# Side-chain replacements in a minibinder for a Clostridium YopX family protein

Target, a Clostridium YopX family protein or one domain of it: MRGVKFKIWDKTRNKWLTSNCGQFLLNQNGDLVFHQEGLNPLEEVKSVIDYEIVRDTGLKDKYGKAIYEGDIIQCMVNDNSIKGEEAYVLGKEGFGLEHIKKVVNYKIEFWNSLYNYGYRVRNGKANFMITQGALNTMNAKKIGNIYENPRLLKGDVE

Starting minibinder, 63 residues: GLEDIDEDEIMDIFQYVRRLVDQGRISQETFRELLRALFRVAKEKGFDDEIINVLVNFYRMHQ

Computed backbone of the complex, before any changes:
Amino acid sequence: MRGVKFKIWDKTRNKWLTSNCGQFLLNQNGDLVFHQEGLNPLEEVKSVIDYEIVRDTGLKDKYGKAIYEGDIIQCMVNDNSIKGEEAYVLGKEGFGLEHIKKVVNYKIEFWNSLYNYGYRVRNGKANFMITQGALNTMNAKKIGNIYENPRLLKGDVE
Amino acid sequence: GLEDIDEDEIMDIFQYVRRLVDQGRISQETFRELLRALFRVAKEKGFDDEIINVLVNFYRMHQ
Repeated sequence: MRGVKFKIWDKTRNKWLTSNCGQFLLNQNGDLVFHQEGLNPLEEVKSVIDYEIVRDTGLKDKYGKAIYEGDIIQCMVNDNSIKGEEAYVLGKEGFGLEHIKKVVNYKIEFWNSLYNYGYRVRNGKANFMITQGALNTMNAKKIGNIYENPRLLKGDVE
Repeated sequence: GLEDIDEDEIMDIFQYVRRLVDQGRISQETFRELLRALFRVAKEKGFDDEIINVLVNFYRMHQ
């Protein structure tokens, strides 16, 4: 289940949207509004700022840090780069290859399809639906996010 | 025939089949047979090596 905590990315200024004098709220229609302490009325943020809501996934990295949508996690995974042996490995004699570990950076994203619903990690064409247990097994470490650090992902920079 | 399957769909089906074996709803042997079928389709269609690597990795892990 997706978390209810969120952050707000200001797409115009390329920074996190925060305030010292008020707070940002999501109303029941999903509209982002700003409430200044001690004042009414609420102001709709969309009229002045191009923003993106960035949600807490409910997942944690190996240090217990909360993982948000678009976060980049560094994982230890098996190195199964294509060799001339891939047909051999999936054939009757798929034995004898050593498990070689490598470090891969993945983007966390929400995914909903005919077959799957939940969070997945992705880098390029490879992607995996994940659970907290899977992240623990991969020794996942939060190292940045696609908003501040898009260059941490090869081929996924936008 | 799986003439319409693309790279996103094959990965999606793979994740579904992986969930079935993790839940004990299919056997390890059945999972391996399905991986071989997906691998064969991926090779036939010339899908990206990243996809092939995922299938190979999980095949090896479920011996």

The target site includes a helix carrying Glu86, Val89 and Leu90, a strand carrying Phe128 and Met129, and loops bearing Asn80, Tyr115 and Lys125. All structures are computed, and every verdict on binding is a prediction from a modelled interface, not a measurement.

Each step alters the reference, the best design so far. Replaced residues belong to the binder, and their contact partners to the target.

## Step 1: Glu7 to Asp

Problem: Glu7, in helix 1, lies against target Lys125 and forms a salt bridge with it. What does a shorter acid do?

Solution: It is predicted to be advantageous and becomes the reference. Asp7 still touches Lys125, while binder Asp8 takes over the salt bridge. Shortening may let the neighbors share the lysine better.

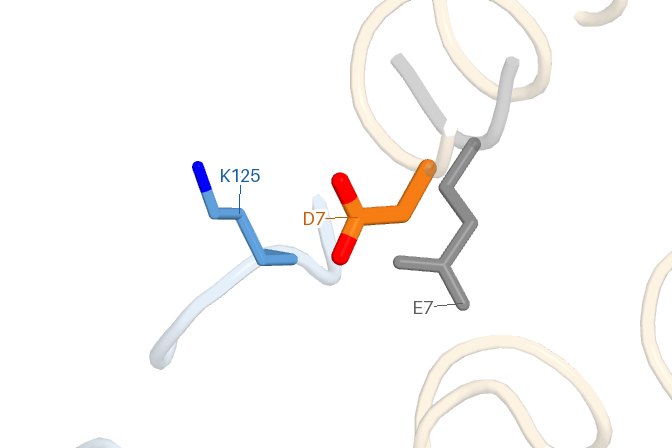
Glu7 to Asp beside Lys125, with the old side chain gray, the new one orange and target residues blue. Here and below, any dashes link polar atoms that lie close in one sampled model; the text follows the consensus of the predictions, so the two can differ.

## Step 2: Gln15 to Asn

Problem: Gln15, in helix 1, touches Phe128 and Met129 and hydrogen-bonds to the backbone of Asn127 and Met129. How does a shorter amide fare?

Solution: The design is predicted to bind more tightly, so Asn15 is kept. It retains the packing and the Met129 bond, and now bonds to the Asn127 side chain. A less flexible amide probably suits this strand.

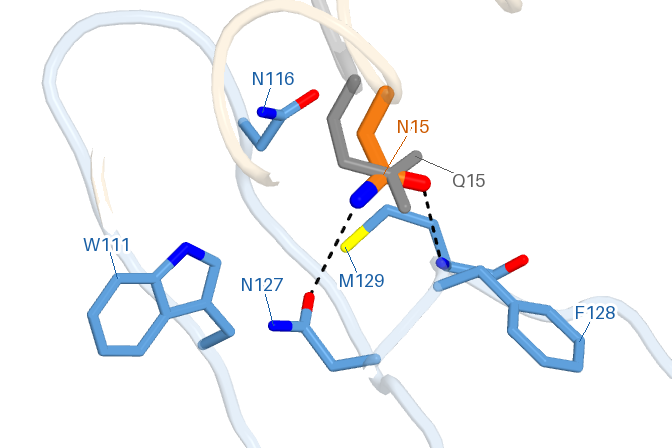
Gln15 to Asn near Asn127, Phe128 and Met129.

## Step 3: Asp7 to Gly

Problem: Asp7 rests against Lys125. What happens without its side chain?

Solution: The variant scores far below the reference, and no reliable complex emerges. Glycine may loosen helix 1 while also removing an acid near the lysine.

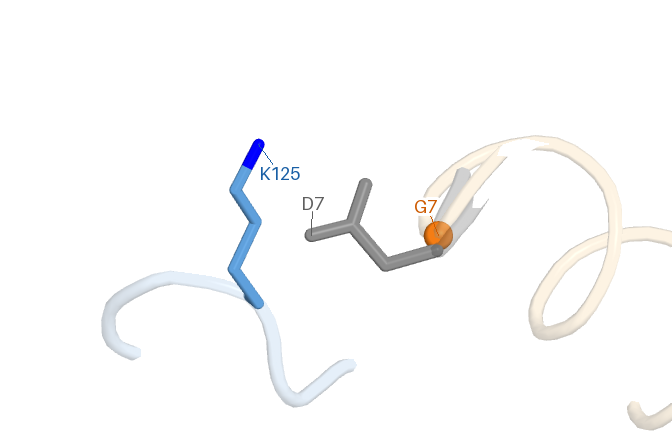
Asp7 to Gly beside Lys125.

## Step 4: Arg32 to Met, Glu50 to Val, Val56 to Ile

Problem: Arg32, in helix 2, has no lasting partner. In helix 3, Glu50 pairs with Lys102, and Val56 touches Asn80 and Val89. What follows from these hydrophobic replacements?

Solution: Together they are predicted to be damaging. The binder shifts, Val50 meets Ala126, and neither Met32 nor Ile56 holds a contact. Their individual effects cannot be separated.

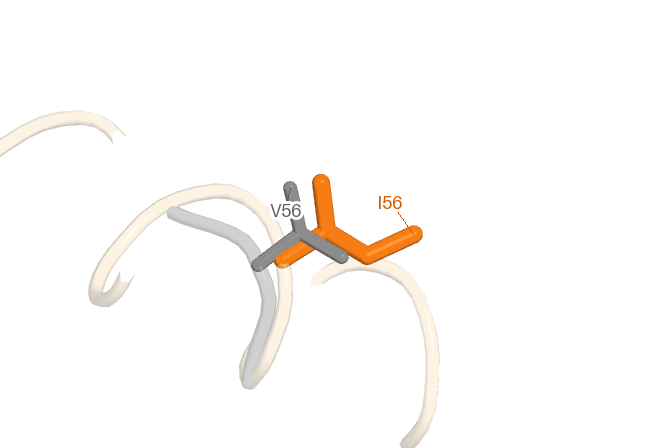
Val56 to Ile, with the old binder laid onto the new pose and no target residue close enough to draw.

## Step 5: Asn15 to Leu, Asn53 to Gln

Problem: Asn15 bonds to Asn127 and Met129, while Asn53, in helix 3, bonds to Asn78 and Asn80. How does changing both turn out?

Solution: Predicted binding is much weaker, and the binder's placement is uncertain. Leucine cannot reproduce the side-chain hydrogen bonds, though the longer Gln53 could also be responsible.

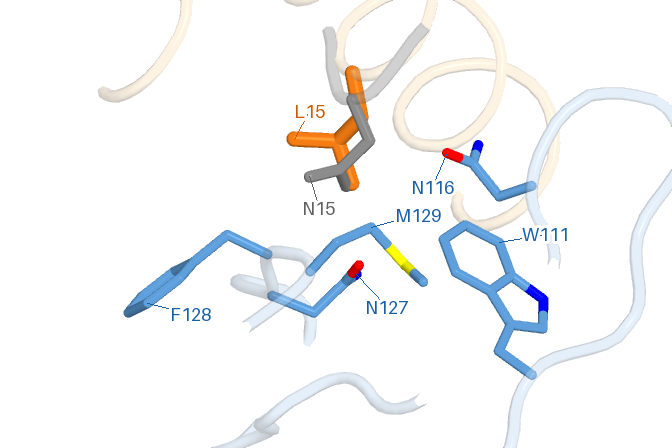
Asn15 to Leu near Asn127, Phe128 and Met129.

## Step 6: Arg60 to Ala

Problem: Arg60, in helix 3, pairs with Glu85, touches Tyr88 and bonds to Asn80, Glu98 and His99. What does trimming it do?

Solution: The replacement is predicted to be tolerated, without displacing the reference. Ala60 keeps only Tyr88, suggesting that the arginine's polar contacts add little net benefit.

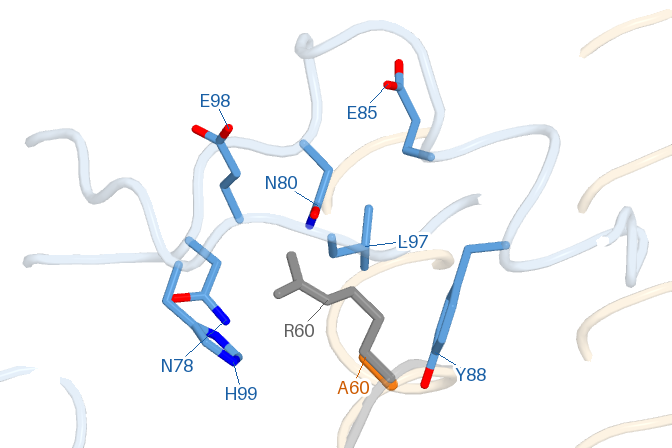
Arg60 to Ala near Asn80, Glu85, Tyr88 and His99.

## Step 7: Phe14 to Leu

Problem: Phe14, in helix 1, only grazes Asn127 and Phe128. Does a smaller hydrophobe change anything?

Solution: It scores about level with the reference, which stays. Leu14 has no persistent partner, consistent with a peripheral position.

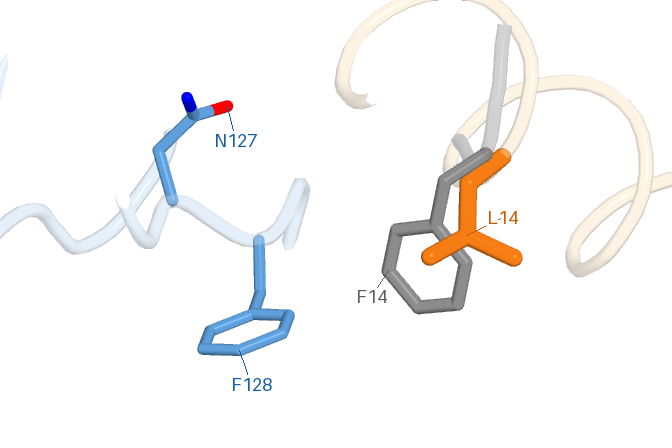
Phe14 to Leu near Asn127 and Phe128.

## Step 8: Met11 to His, Val56 to Thr

Problem: Met11, in helix 1, lies against Asn127, and Val56 against Asn80 and Val89. What does added polarity bring?

Solution: The pair is predicted to be severely damaging, leaving no trustworthy pose. Either position may need nonpolar packing.

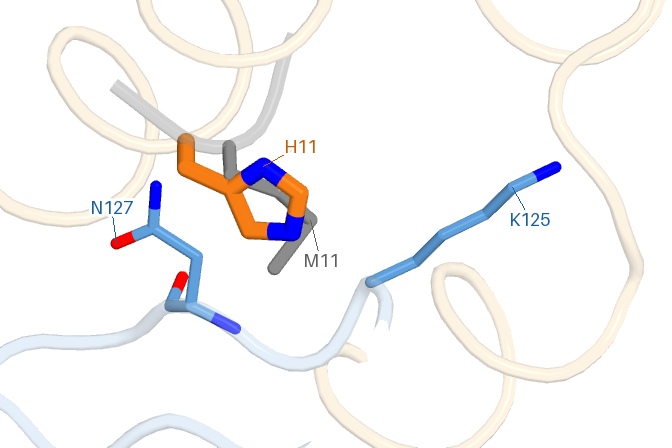
Met11 to His near Lys125 and Asn127.

## Step 9: Lys43 to Arg

Problem: Lys43, in helix 2, forms a salt bridge with Glu86. How does another positive side chain compare?

Solution: This design is predicted to bind more weakly, and its docking is uncertain. The bulkier guanidinium may fit poorly, but no dependable contacts confirm that.

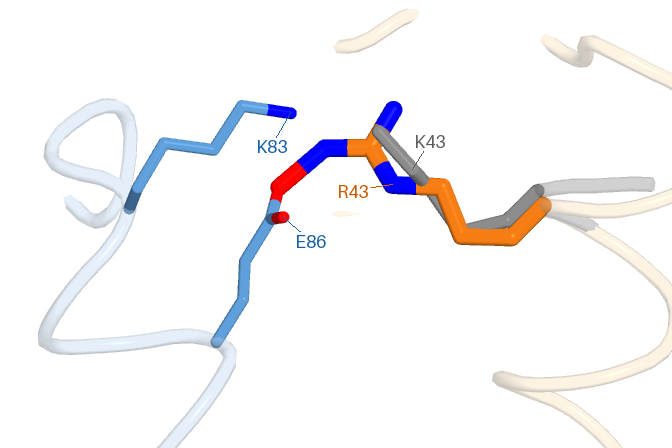
Lys43 to Arg near Lys83 and Glu86.

## Step 10: Asp8 to Pro

Problem: Asp8, in helix 1, forms a salt bridge with Lys125. What is proline's effect?

Solution: The result falls far below the reference, with no credible binding arrangement. Proline removes the charge and may distort the helix.

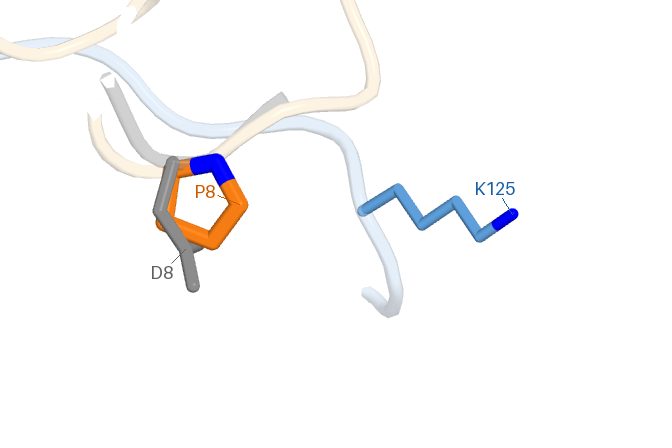
Asp8 to Pro beside Lys125.

## Step 11: Glu50 to Ile

Problem: Glu50 pairs with Lys102. How does a branched hydrophobe perform there?

Solution: Ile50 is predicted to be damaging. It touches Ala126, the binder shifts, and binder Phe39 leaves Glu86 and Val89. As with valine, branching near the backbone may give packing too poor to repay the lost salt bridge.

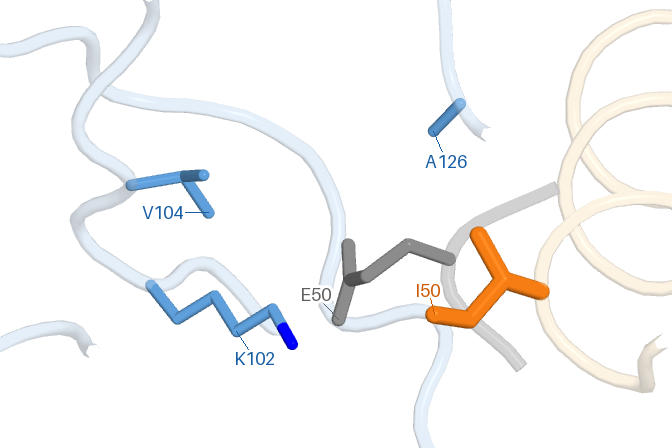
Glu50 to Ile near Lys102, Val104 and Ala126.

## Step 12: Arg60 to Pro, His62 to Tyr

Problem: Arg60 reaches partners including Glu85, Tyr88 and His99, while His62, in the tail, has none. What comes of replacing both?

Solution: The design scores below the reference. Pro60 touches only His99, and Tyr62 stays free. Since alanine was tolerated at 60, helix disruption by proline is a plausible cause, though not isolated.

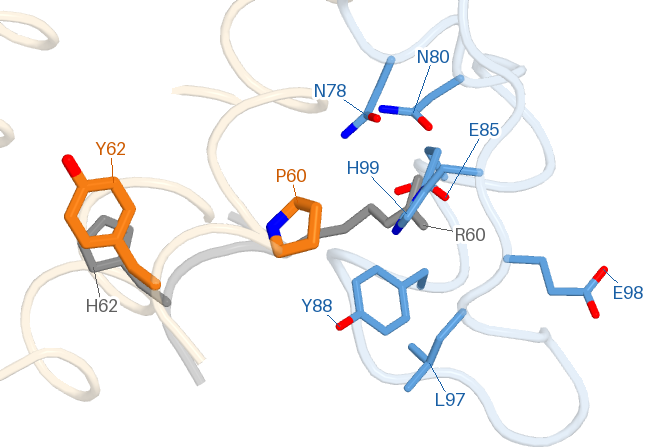
Arg60 to Pro and His62 to Tyr, shown with Glu85, Tyr88 and His99.

## Step 13: Asn53 to Val

Problem: Asn53 hydrogen-bonds to Asn78 and Asn80. What if it turns nonpolar?

Solution: Valine is predicted to be tolerated, and the reference stands. Val53 rests on Asn80 in a shifted pose, where new packing, such as binder Phe14 against Phe128, may offset the lost bonds.

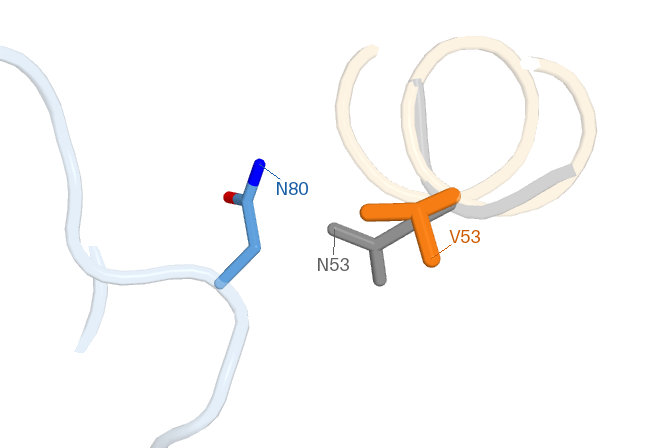
Asn53 to Val beside Asn80, with the old binder laid onto the new pose.

## Step 14: Ile52 to Asp

Problem: Ile52, in helix 3, just brushes Glu86. How does an acid fare here?

Solution: Much weaker binding is predicted, without a settled pose. Aspartate may repel target Glu85 and Glu86, or disturb the binder's own packing.

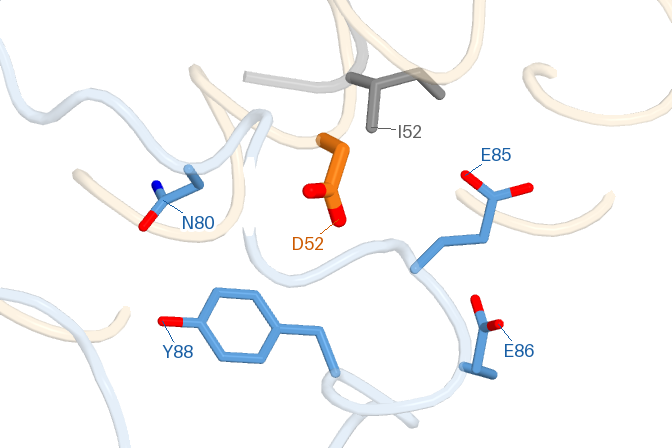
Ile52 to Asp near Glu85 and Glu86.

## Step 15: Thr30 to Glu, Phe39 to Tyr, His62 to Tyr

Problem: Phe39, in helix 2, lies against Glu86, Val89 and Leu90. Thr30, in the same helix, and His62 lack steady partners. What does this combination do?

Solution: It scores far above the reference and takes its place. Tyr39 touches Glu85, Glu86 and Val89, while Glu30 and Tyr62 remain unengaged. A hydroxyl-bearing ring may suit this partly acidic surface, but no replacement can be credited alone.

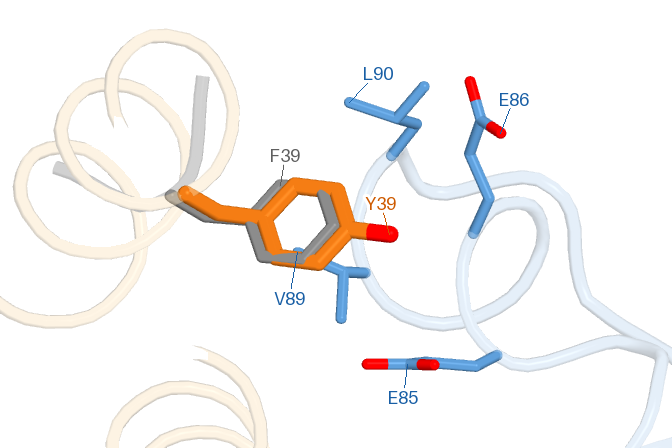
Phe39 to Tyr near Glu85, Glu86, Val89 and Leu90.

## Step 16: Val54 to Ile, Arg60 to Tyr

Problem: Val54, in helix 3, touches Phe128. Arg60 now contacts Asn80, Tyr88 and Glu98. How do isoleucine and tyrosine compare?

Solution: The pair is predicted to bind more weakly. Ile54 adds Ala126, and Tyr60 bonds to the backbone of Tyr88 and Val89, but binder Asn15 loses its bond to the Asn127 backbone. These contacts do not clearly explain the decline.

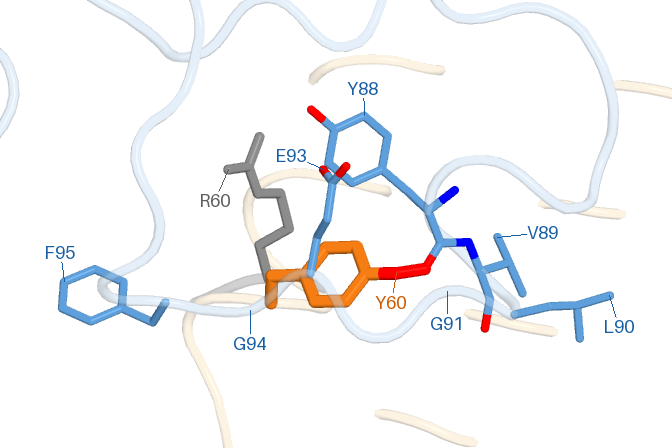
Arg60 to Tyr near Tyr88, Val89 and Glu93.

## Step 17: Asp12 to Glu, Glu50 to Leu

Problem: Asp12, in helix 1, touches Trp111 and bonds through its backbone to Asn116. Glu50 pairs with Lys102. What do a longer acid and a leucine bring?

Solution: They are predicted to be advantageous, and both carry forward. Glu12 adds Tyr115 packing and a Ser113 hydrogen bond. Leu50 reaches Val104 and Asn123, which valine and isoleucine did not, perhaps because it branches farther out. Either replacement could drive the gain.

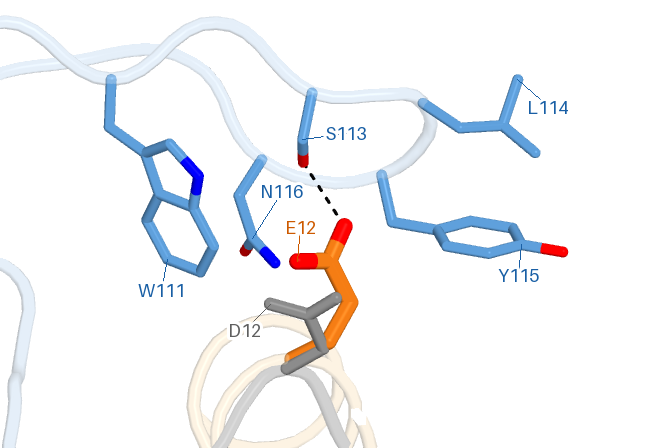
Asp12 to Glu near Trp111, Ser113, Tyr115 and Asn116.

## Step 18: Asn15 to Gln, Arg40 to Leu

Problem: Asn15 sits against Trp111 and Phe128 and bonds to Asn127 and Met129. Arg40, in helix 2, touches Leu90. What happens when both change?

Solution: The variant scores far below the reference and cannot be placed reliably. Restoring glutamine reverses an earlier gain, but the starting design accommodated it, so Leu40 may contribute.

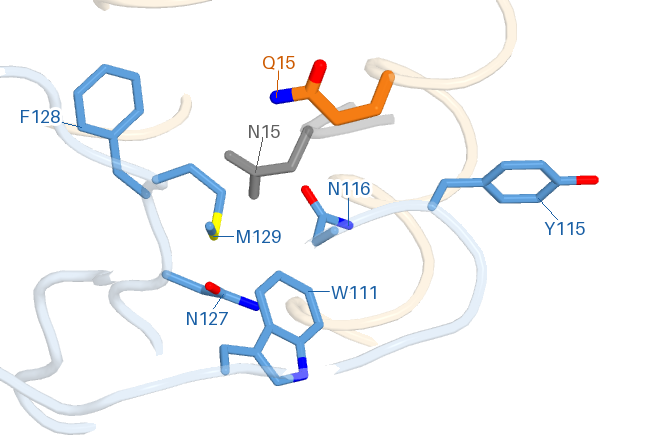
Asn15 to Gln near Trp111, Asn127, Phe128 and Met129.

## What this target wants

The best design comes from step 17 and scores far above the start, with a confidently predicted interface. It carries Asp7, Glu12, Asn15, Glu30, Tyr39, Leu50 and Tyr62.

Final sequence: GLEDIDDDEIMEIFNYVRRLVDQGRISQEEFRELLRALYRVAKEKGFDDLIINVLVNFYRMYQ

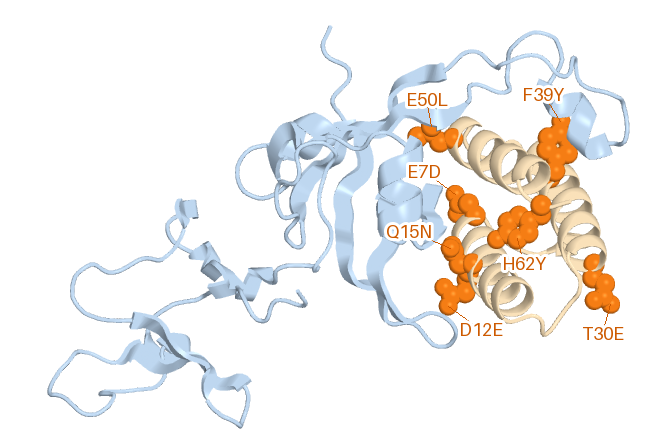
The final complex, with the target pale blue, the binder pale orange and side chains that differ from the start as orange spheres.

In helix 1, the predictions favor short acids at binder positions 7 and 8 beside target Lys125, and a short amide at 15 against the Asn127–Met129 strand. Elsewhere they favor lysine over arginine at 43 and isoleucine over aspartate at 52.

With support only from combined replacements, they favor binder Glu12 reaching target Ser113 and Tyr115, Tyr39 on the Val89 helix, and Leu50 against Val104. They also lean toward keeping nonpolar Met11 and Val56. Binder positions 14, 53 and 60 each tolerate a nonpolar replacement.

The predictions argue against glycine at 7, proline in the contacting helices, an acid at 52 facing target Glu86, and isoleucine or probably valine at 50.